Biochemist: Which surface of the target, a putative tRNA (adenine(37)-N6)-methyltransferase, does this minibinder cover?

The target sequence: MITKIVVDADYSDGLRGIDDYSHLIILYWLDKVDRVRLTMRPQGKKDVPEVGIFACRCPWRPNPIGMTTVKALERKGNILTVKGLDVLDGTPLLDIKPYTPPYDAVEEMRCPDWVNNLEY

The starting binder: EEKEIRLVNAGQLVVLMLELAKRMVKNSGEDAPESIRQLREAISILKRGGHSRARLRAARDVARNVANSPDIKDRLIKANARIIIRVIDRIL

Predicted structure:
């Protein structure tokens, strides 16, 4: 999935140095979400328990912010071309951050086993 | 055809939050036509021009009306409206 990410031209200097990163974290707003659910069964799967919205990545959250790590393919001025962003055309962009292992990767971590039962 | 997404500013974020609140009211099935009307008007006003302090104050008043509406029973809609108030307060 290929997506063009556009910042205002006046912000183009903010992209300086971004070409040195292979991967970016994209923050966006799921502008079609129409409800908040504080608890649910992620993806509706039988082997996944009911959990709170902040304990999963489901979209029906108080602020429907999406977050996806994508591969950066190309930059032309104020426009980035990325791969791996599964959003609708025109989805509002909130922010771009470089994927940076010291900030983003955690070595000694734990999570529930049911996370492995989800579709990614 | 390739997809395109564009960066929004703080004023546009307020519009997105108001649109979420409006959709939540509509999805709730509650009979709150005045809340929907006020939300629609605030959204329209903010979209037409710059996000002036006067327009943001008007949008904040609408969010307060939603938060305090006797026609809205859904506590999550009211909580969401209170988030909008706090966001506008930080901008102003």
């Amino acid at each position: 999935m290929i997506t063009k990410i556009v910042v205002d031209a006046d912000y183009s200097d903010g992209l300086r140095g971004i070409d040195d990163y292979s991967h970016l974290i994209i923050l966006y707003w799921l502008d079609k979400v129409d409800r908040v659910r504080l608890t649910m069964r992620p993806q509706g799967k039988k082997d996944v328990p009911e959990v709170g919205i902040f304990a999963c990545r489901c979209p029906w959250r108080p602020n429907p912010i999406g977050m996806t790590t994508v591969k950066a393919l190309e930059r032309k001025g104020n426009i980035l071309t990325v791969k791996g962003l599964d959003v609708l055309d025109g989805t509002p962009l909130l922010d771009i951050k470089p994927y940076t292992p010291p900030y983003d990767a955690v070595e000694e971590m734990r999570c529930p086993d049911w996370v492995n039962n989800l579709e990614y | 055809e390739e997809k395109e997404i564009r960066l929004v500013n703080a004023g546009q974020l307020v519009v997105l939050m108001l649109e979420l609140a409006k959709r939540m009211v509509k999805n709730s099935g509650e009979d709150a036509p005045e809340s929907i009307r006020q939300l629609r008007e605030a959204i329209s006003i903010l979209k037409r021009g710059g996000h002036s302090r006067a327009r943001l104050r008007a949008a904040r008043d609408v969010a307060r009306n939603v938060a305090n509406s006797p026609d809205i029973k859904d506590r999550l809609i009211k909580a969401n409206a209170r988030i909008i108030i706090r966001v506008i307060d930080r901008i102003l």

Structural biologist: It covers exposed strand edges and neighbouring loops. The binder's first strand pairs with target backbone around K4, V6 and L93. Its first helix crosses target W29 and the loop from D31 to V36, while its fourth helix reaches target V36, L38 and P62. All structures and verdicts on binding here are computed, not measured. We compare each variant with the reference, the best design so far.

Biochemist: Is complex formation favoured or disfavoured by the binder changes E2A+L16M+R23Y?

Structural biologist: Disfavoured, in the prediction. Binder R23 hydrogen-bonds to the backbone of target D31 and V33, whereas tyrosine only rests against target D34. Binder A2 nearly loses touch with target I2, and M16 keeps leucine's contacts with target W29 and P92. The lost bonds are a plausible cause, but the changes come together.

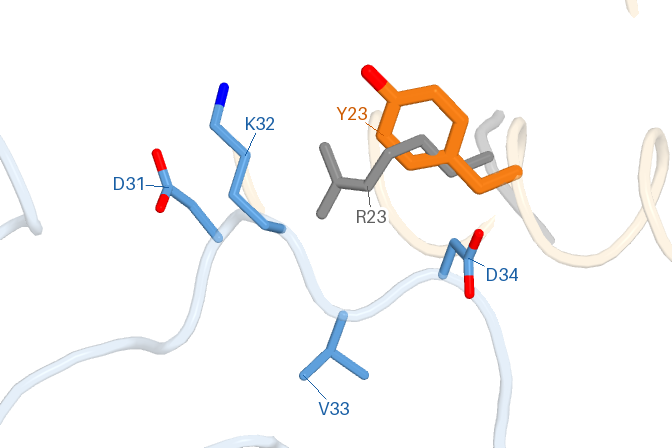
R23Y near target D31, V33 and D34, with the old side chain gray, the new one orange and target residues blue. These views use one predicted model apiece and draw its polar contacts as dashes; the description keeps to bonds found in a majority of the models.

Biochemist: What's the binding outcome of L16F+M17F?

Structural biologist: A large predicted reduction. Binder L16 and M17 both lie against target W29. Adding aromatic rings may crowd that spot, but the variant has no reliable placement on the target to inspect.

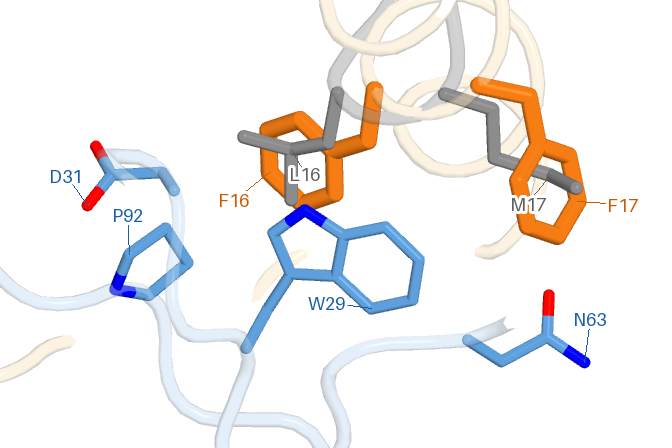
L16F+M17F with target W29, N63 and P92.

Biochemist: How would you rate K3R+L13K?

Structural biologist: Very harmful to binding, by the prediction. Binder K3 touches target M1 and D89 and bonds to the backbone of target V87, while binder L13 leans on target W29. K3R keeps its charge, but L13K adds one at a hydrophobic contact, making it the likelier suspect. Without a trustworthy model of the complex, that remains a guess.

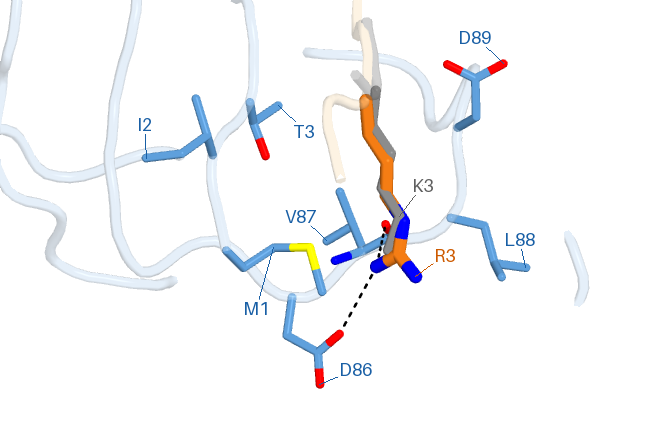
K3R near target M1, V87 and D89.

Biochemist: Is E1K+L16I+L76F worse at binding than the reference?

Structural biologist: Yes, it is predicted to be worse. Binder position 1 has no lasting contact either way. Binder I16 still meets target W29 and P92, and binder F76 still meets target V36 and L38. Elsewhere, contacts with target M1, T3 and V33 disappear, so the new shapes may shift the fit.

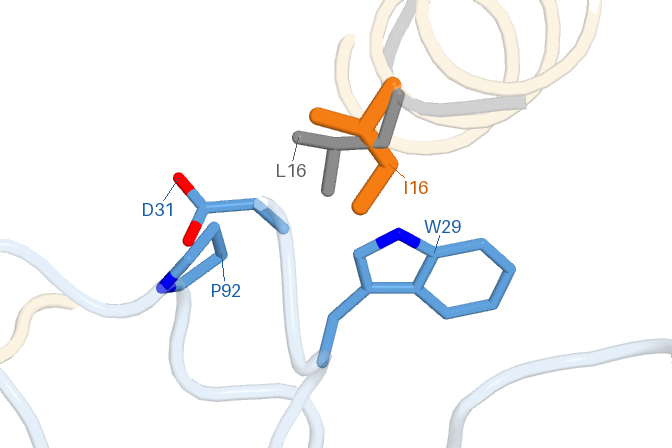
L16I beside target W29 and P92.

Biochemist: Would R23I be a gain or a loss for binding?

Structural biologist: A predicted loss. Isoleucine still touches target D34, but its side chain cannot donate hydrogen bonds to the backbone of target D31 and V33. Binder L20, N27 and N80 lose contacts too. Since this change stands alone, it suggests that arginine's long, polar reach helps seat the helix.

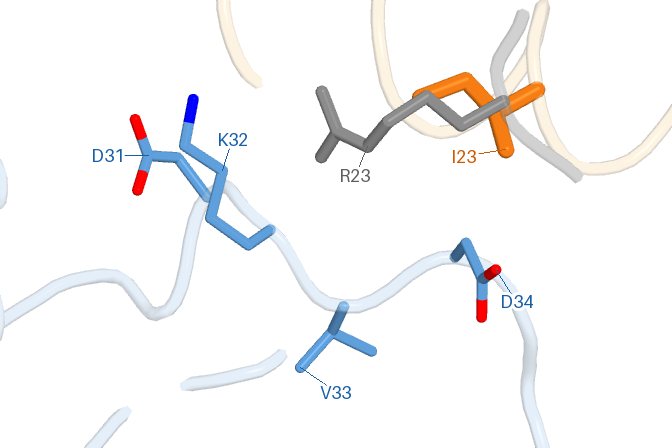
R23I beside target D31, V33 and D34.

Biochemist: Does L20Y favour or disfavour the complex?

Structural biologist: It favours it, the prediction says. Leucine sits against target V33 and P64. Tyrosine keeps those contacts, adds target D34 and hydrogen-bonds to the backbone of target R35 and R61. A ring tipped with a hydroxyl seems to suit a site offering both nonpolar surface and free backbone groups. This variant becomes the reference.

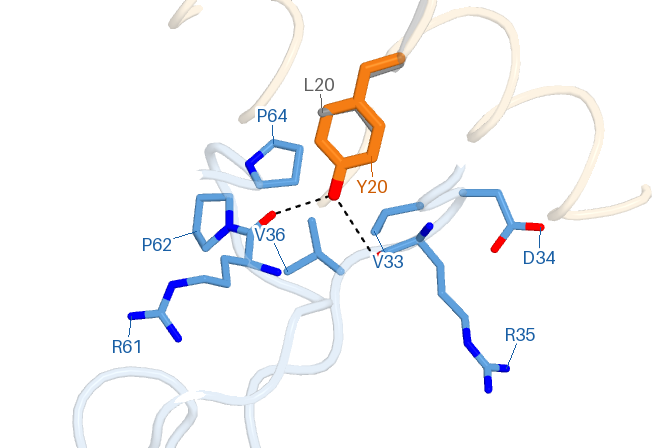
L20Y among target V33, D34, R35, R61 and P64.

Biochemist: What happens to binding with M17R+I45V+N80Q?

Structural biologist: A predicted improvement. Binder R17 lies against target W29 as methionine does, and adds a hydrogen bond to target N63. Binder N80 only grazes target P62 in the reference, while the longer glutamine bonds to its backbone. Binder Y20 also picks up target V36, and position 45 stays off the interface. The new bonds may help, though neither is isolated. The whole set carries forward.

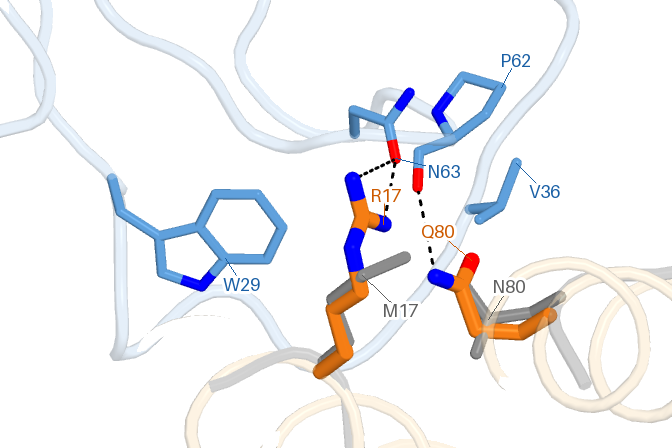
M17R and N80Q with target W29, P62 and N63.

Biochemist: How does R23V rate?

Structural biologist: Very harmful to predicted binding. Valine keeps only the contact with target D34, giving up arginine's backbone bonds and its packing against target D31 and K32. Binder Y20 also loses its bond to target R35, so a short side chain here may unsettle its neighbours.

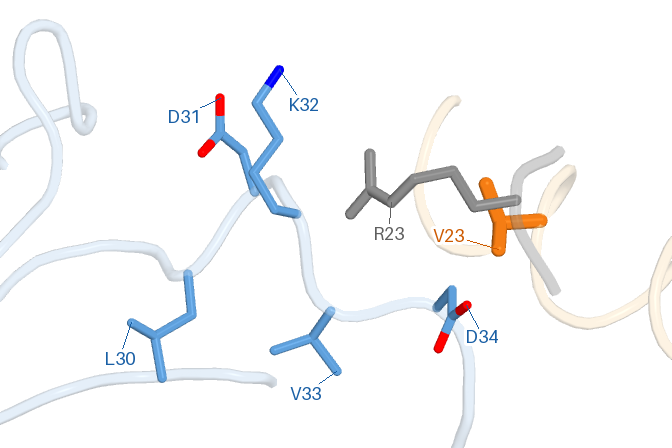
R23V beside the target loop from L30 to D34.

Biochemist: Does E4D+R23K+L76F bind worse than the reference?

Structural biologist: Yes, the prediction is worse. Binder D4 keeps its backbone bonds but no longer reaches target V6. Binder K23 bonds to target D31 but not V33, perhaps because an amine cannot span what arginine's broad guanidinium does. Binder F76 keeps leucine's partners, while binder Y20 and M24 lose target V36. Any of the changes could contribute.

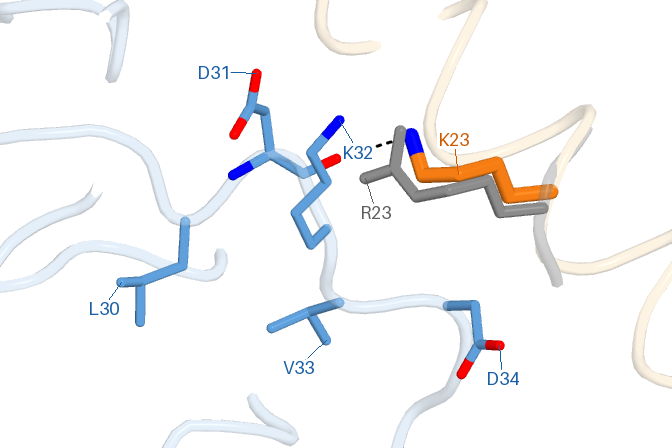
R23K near target D31, V33 and D34.

Biochemist: Is Y20L+N27R+E41R a gain or a loss?

Structural biologist: A loss, as modelled. Returning binder position 20 to leucine removes the backbone bonds to target R35 and R61, undoing an earlier gain. Binder R27 forms a salt bridge with target D34, which asparagine merely touches, but also approaches the like charge of target R35. Binder position 41 makes no sustained contact.

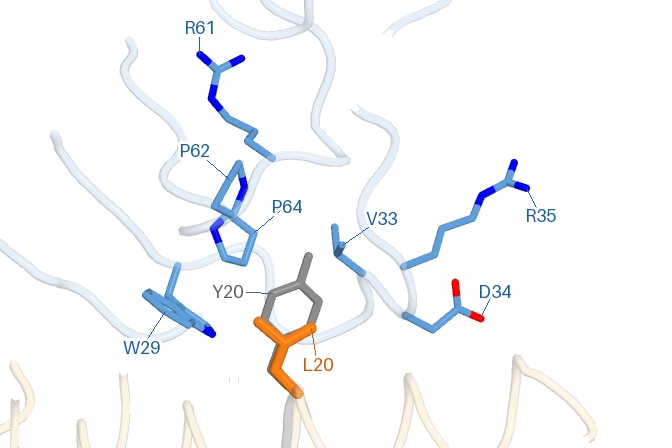
Y20L with target V33, R35, R61 and P64.

Biochemist: Is the complex favoured or disfavoured by E4Y+L7F+L16Q?

Structural biologist: Disfavoured, computationally. Binder F7 keeps leucine's packing against target V7, Y11, L93 and L94 and extends to D95 and I96, but loses the backbone bond to target V6. Binder Y4 trades target V6 for K4, and the polar Q16 loses target P92. A wider reach may not make up for disturbed strand pairing and lost hydrophobic contact.

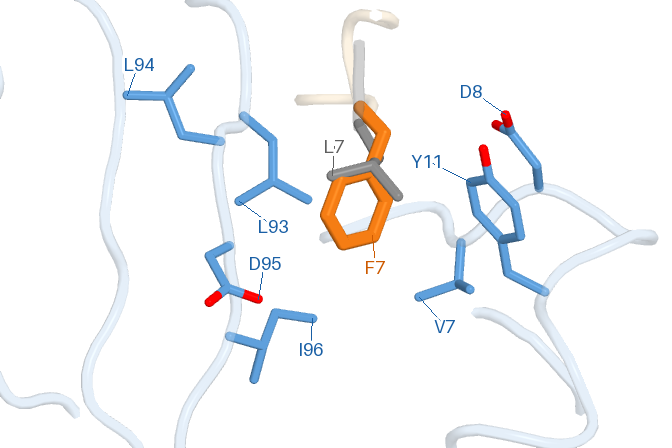
L7F among target V7, Y11, L93, D95 and I96.

Biochemist: What's the outcome of V87A+D89S in the binder?

Structural biologist: An improvement in predicted binding. Both positions lie in the binder's fourth helix and make no steady contact with the target, before or after, so the contacts don't explain it. This variant is the new reference.

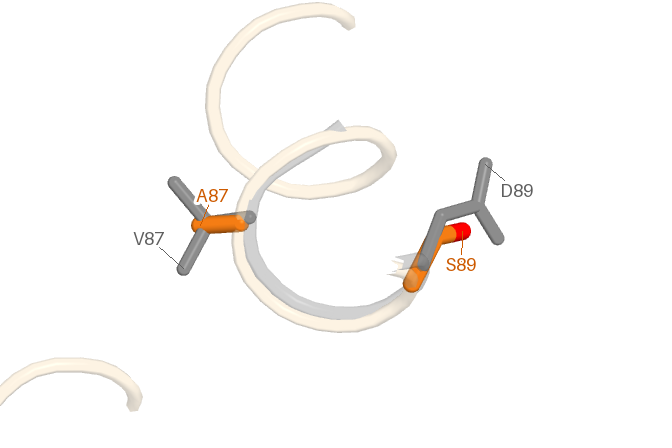
Binder V87A+D89S, with no target residue close enough to draw.

Biochemist: What's your rating of L13M+R23F?

Structural biologist: Very harmful, going by the prediction. No dependable binding arrangement emerges. Phenylalanine cannot supply binder R23's side-chain bonds to target D31 and V33, and methionine may alter how binder position 13 meets target W29. Their effects can't be separated.

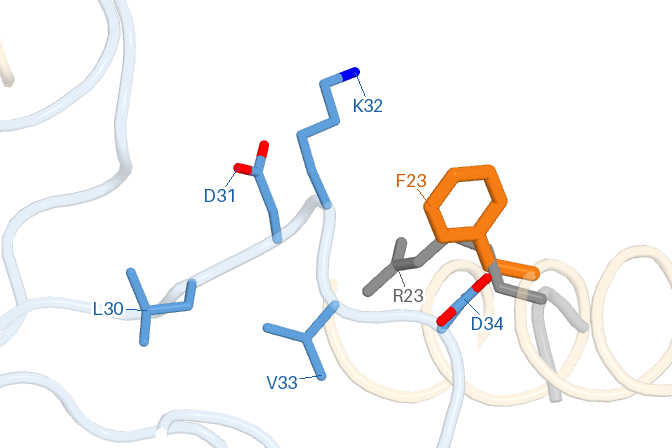
R23F with target D31, V33 and D34.

Biochemist: Is Y20R+V45R a worse binder than the reference?

Structural biologist: Yes, far worse in the prediction. Binder R20 bonds to the backbone of target V33, R35 and R61, but of tyrosine's packing it keeps only target P64. Binder R23 loses its bonds to target D31 and V33 and sits near the like charge of target K32. Binder position 45 remains away from the target.

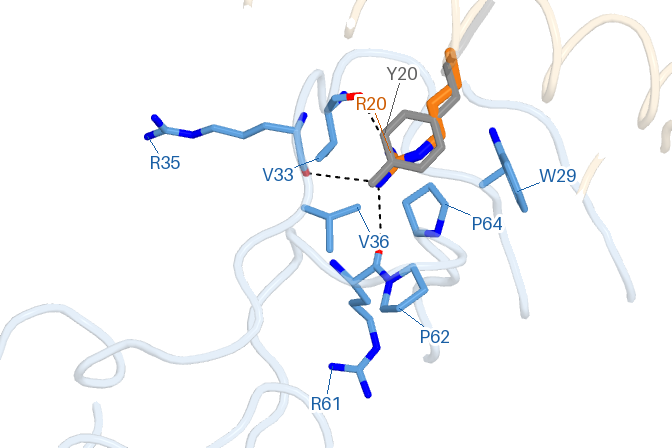
Y20R among target V33, R35, R61 and P64.

Biochemist: And Y20R alone, gain or loss?

Structural biologist: A large predicted loss, so V45R isn't needed for the damage. Binder R20 again makes backbone bonds but sheds packing against target V33 through V36. It bonds to target V33 while binder R23 stops doing so, hinting that the arginines compete. Hydrogen bonding alone apparently cannot replace the ring.

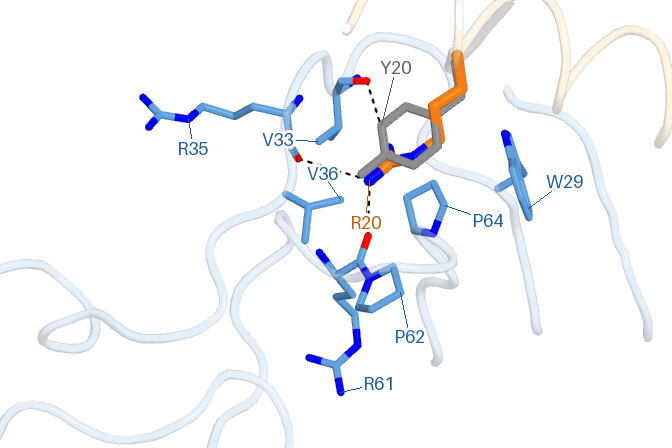
Y20R with target V33, R35, V36 and R61.

Biochemist: Does E4M+R6M+L76I favour or disfavour binding?

Structural biologist: It is predicted to disfavour it. Binder M4 and M6 preserve the backbone bonds and still touch target V6, though M4 loses target K4, whose charge may suit glutamate better. Binder I76 keeps target V36 and L38. These small differences don't clearly explain the result.

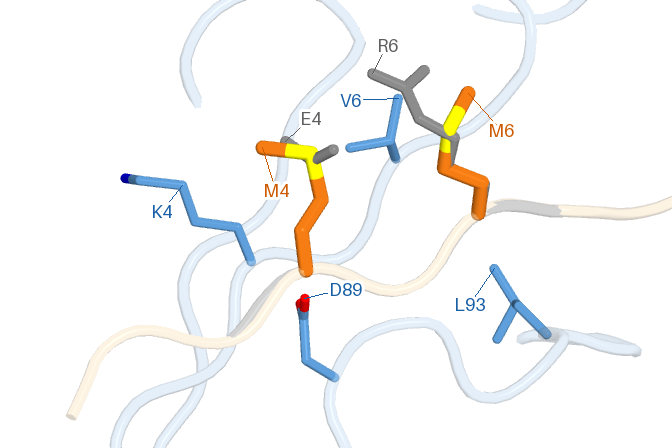
E4M and R6M with target K4, V6, D89 and L93.

Biochemist: What outcome does R17E+R23K have?

Structural biologist: A large reduction in predicted binding. Binder E17 still touches target W29 but loses the bond to target N63, and a negative charge probably suits the tryptophan ring poorly. Binder K23 again keeps the bond to target D31 while missing V33. Neither change is isolated.

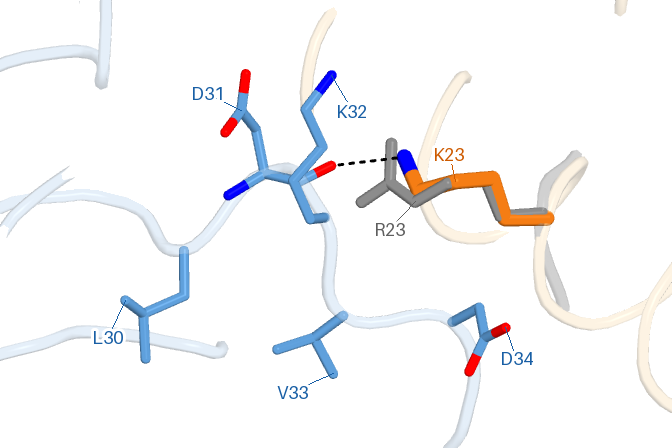
R23K beside target D31, K32, V33 and D34.

Biochemist: How would you rate L16F+R23W?

Structural biologist: Very harmful, as computed, and the complex is too uncertain to read contacts from. Phenylalanine may be too bulky for binder L16's place against target W29 and P92, and tryptophan is unlikely to reproduce binder R23's backbone bonds.

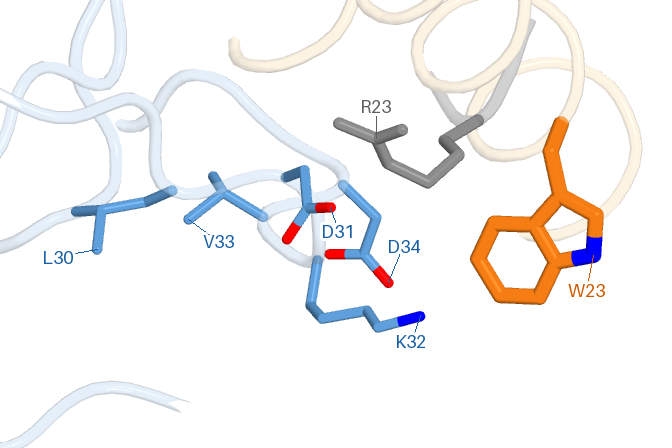
R23W, with the variant laid onto the reference's pose, near target D31, V33 and D34.

Biochemist: Which design is best overall?

Structural biologist: The one carrying M17R+L20Y+I45V+N80Q+V87A+D89S. It is predicted to bind far better than the start, with a confidently modelled interface.

Its sequence: EEKEIRLVNAGQLVVLRLEYAKRMVKNSGEDAPESIRQLREAISVLKRGGHSRARLRAARDVARNVANSPDIKDRLIKAQARIIIRAISRIL

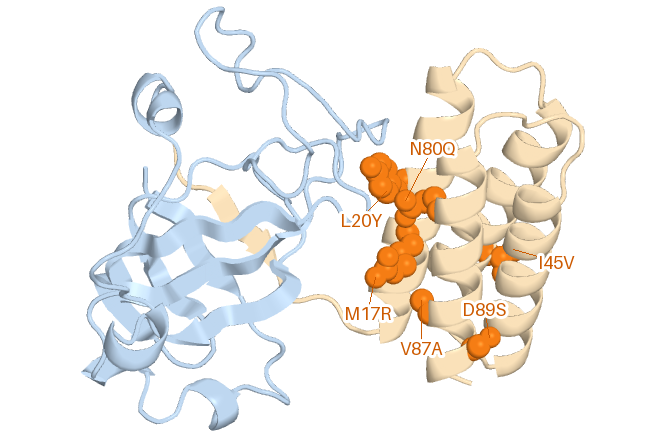
The whole final complex, with the target pale blue, the binder pale orange and side chains that differ from the start as orange spheres.

Biochemist: So what does this target want from a binder?

Structural biologist: The predictions favour backbone pairing along binder positions 3 to 8, with hydrophobic binder I5 and L7 against the target's strands. Single changes give the firmest lessons: tyrosine at binder position 20, combining packing with bonds to target R35 and R61, and arginine at 23, reaching the backbone of target D31 and V33.

Evidence from combined changes is weaker. It favours leucines at binder positions 13 and 16 against target W29, leucine at 76 against target V36 and L38, and long hydrogen-bond donors at 17 and 80 for target N63 and P62.

The predictions argue against arginine at binder position 20 and against replacing R23, even with lysine. More tentatively, avoid aromatic bulk at binder positions 16 and 17, lysine at 13, glutamate at 17 and anything that disturbs the strand pairing.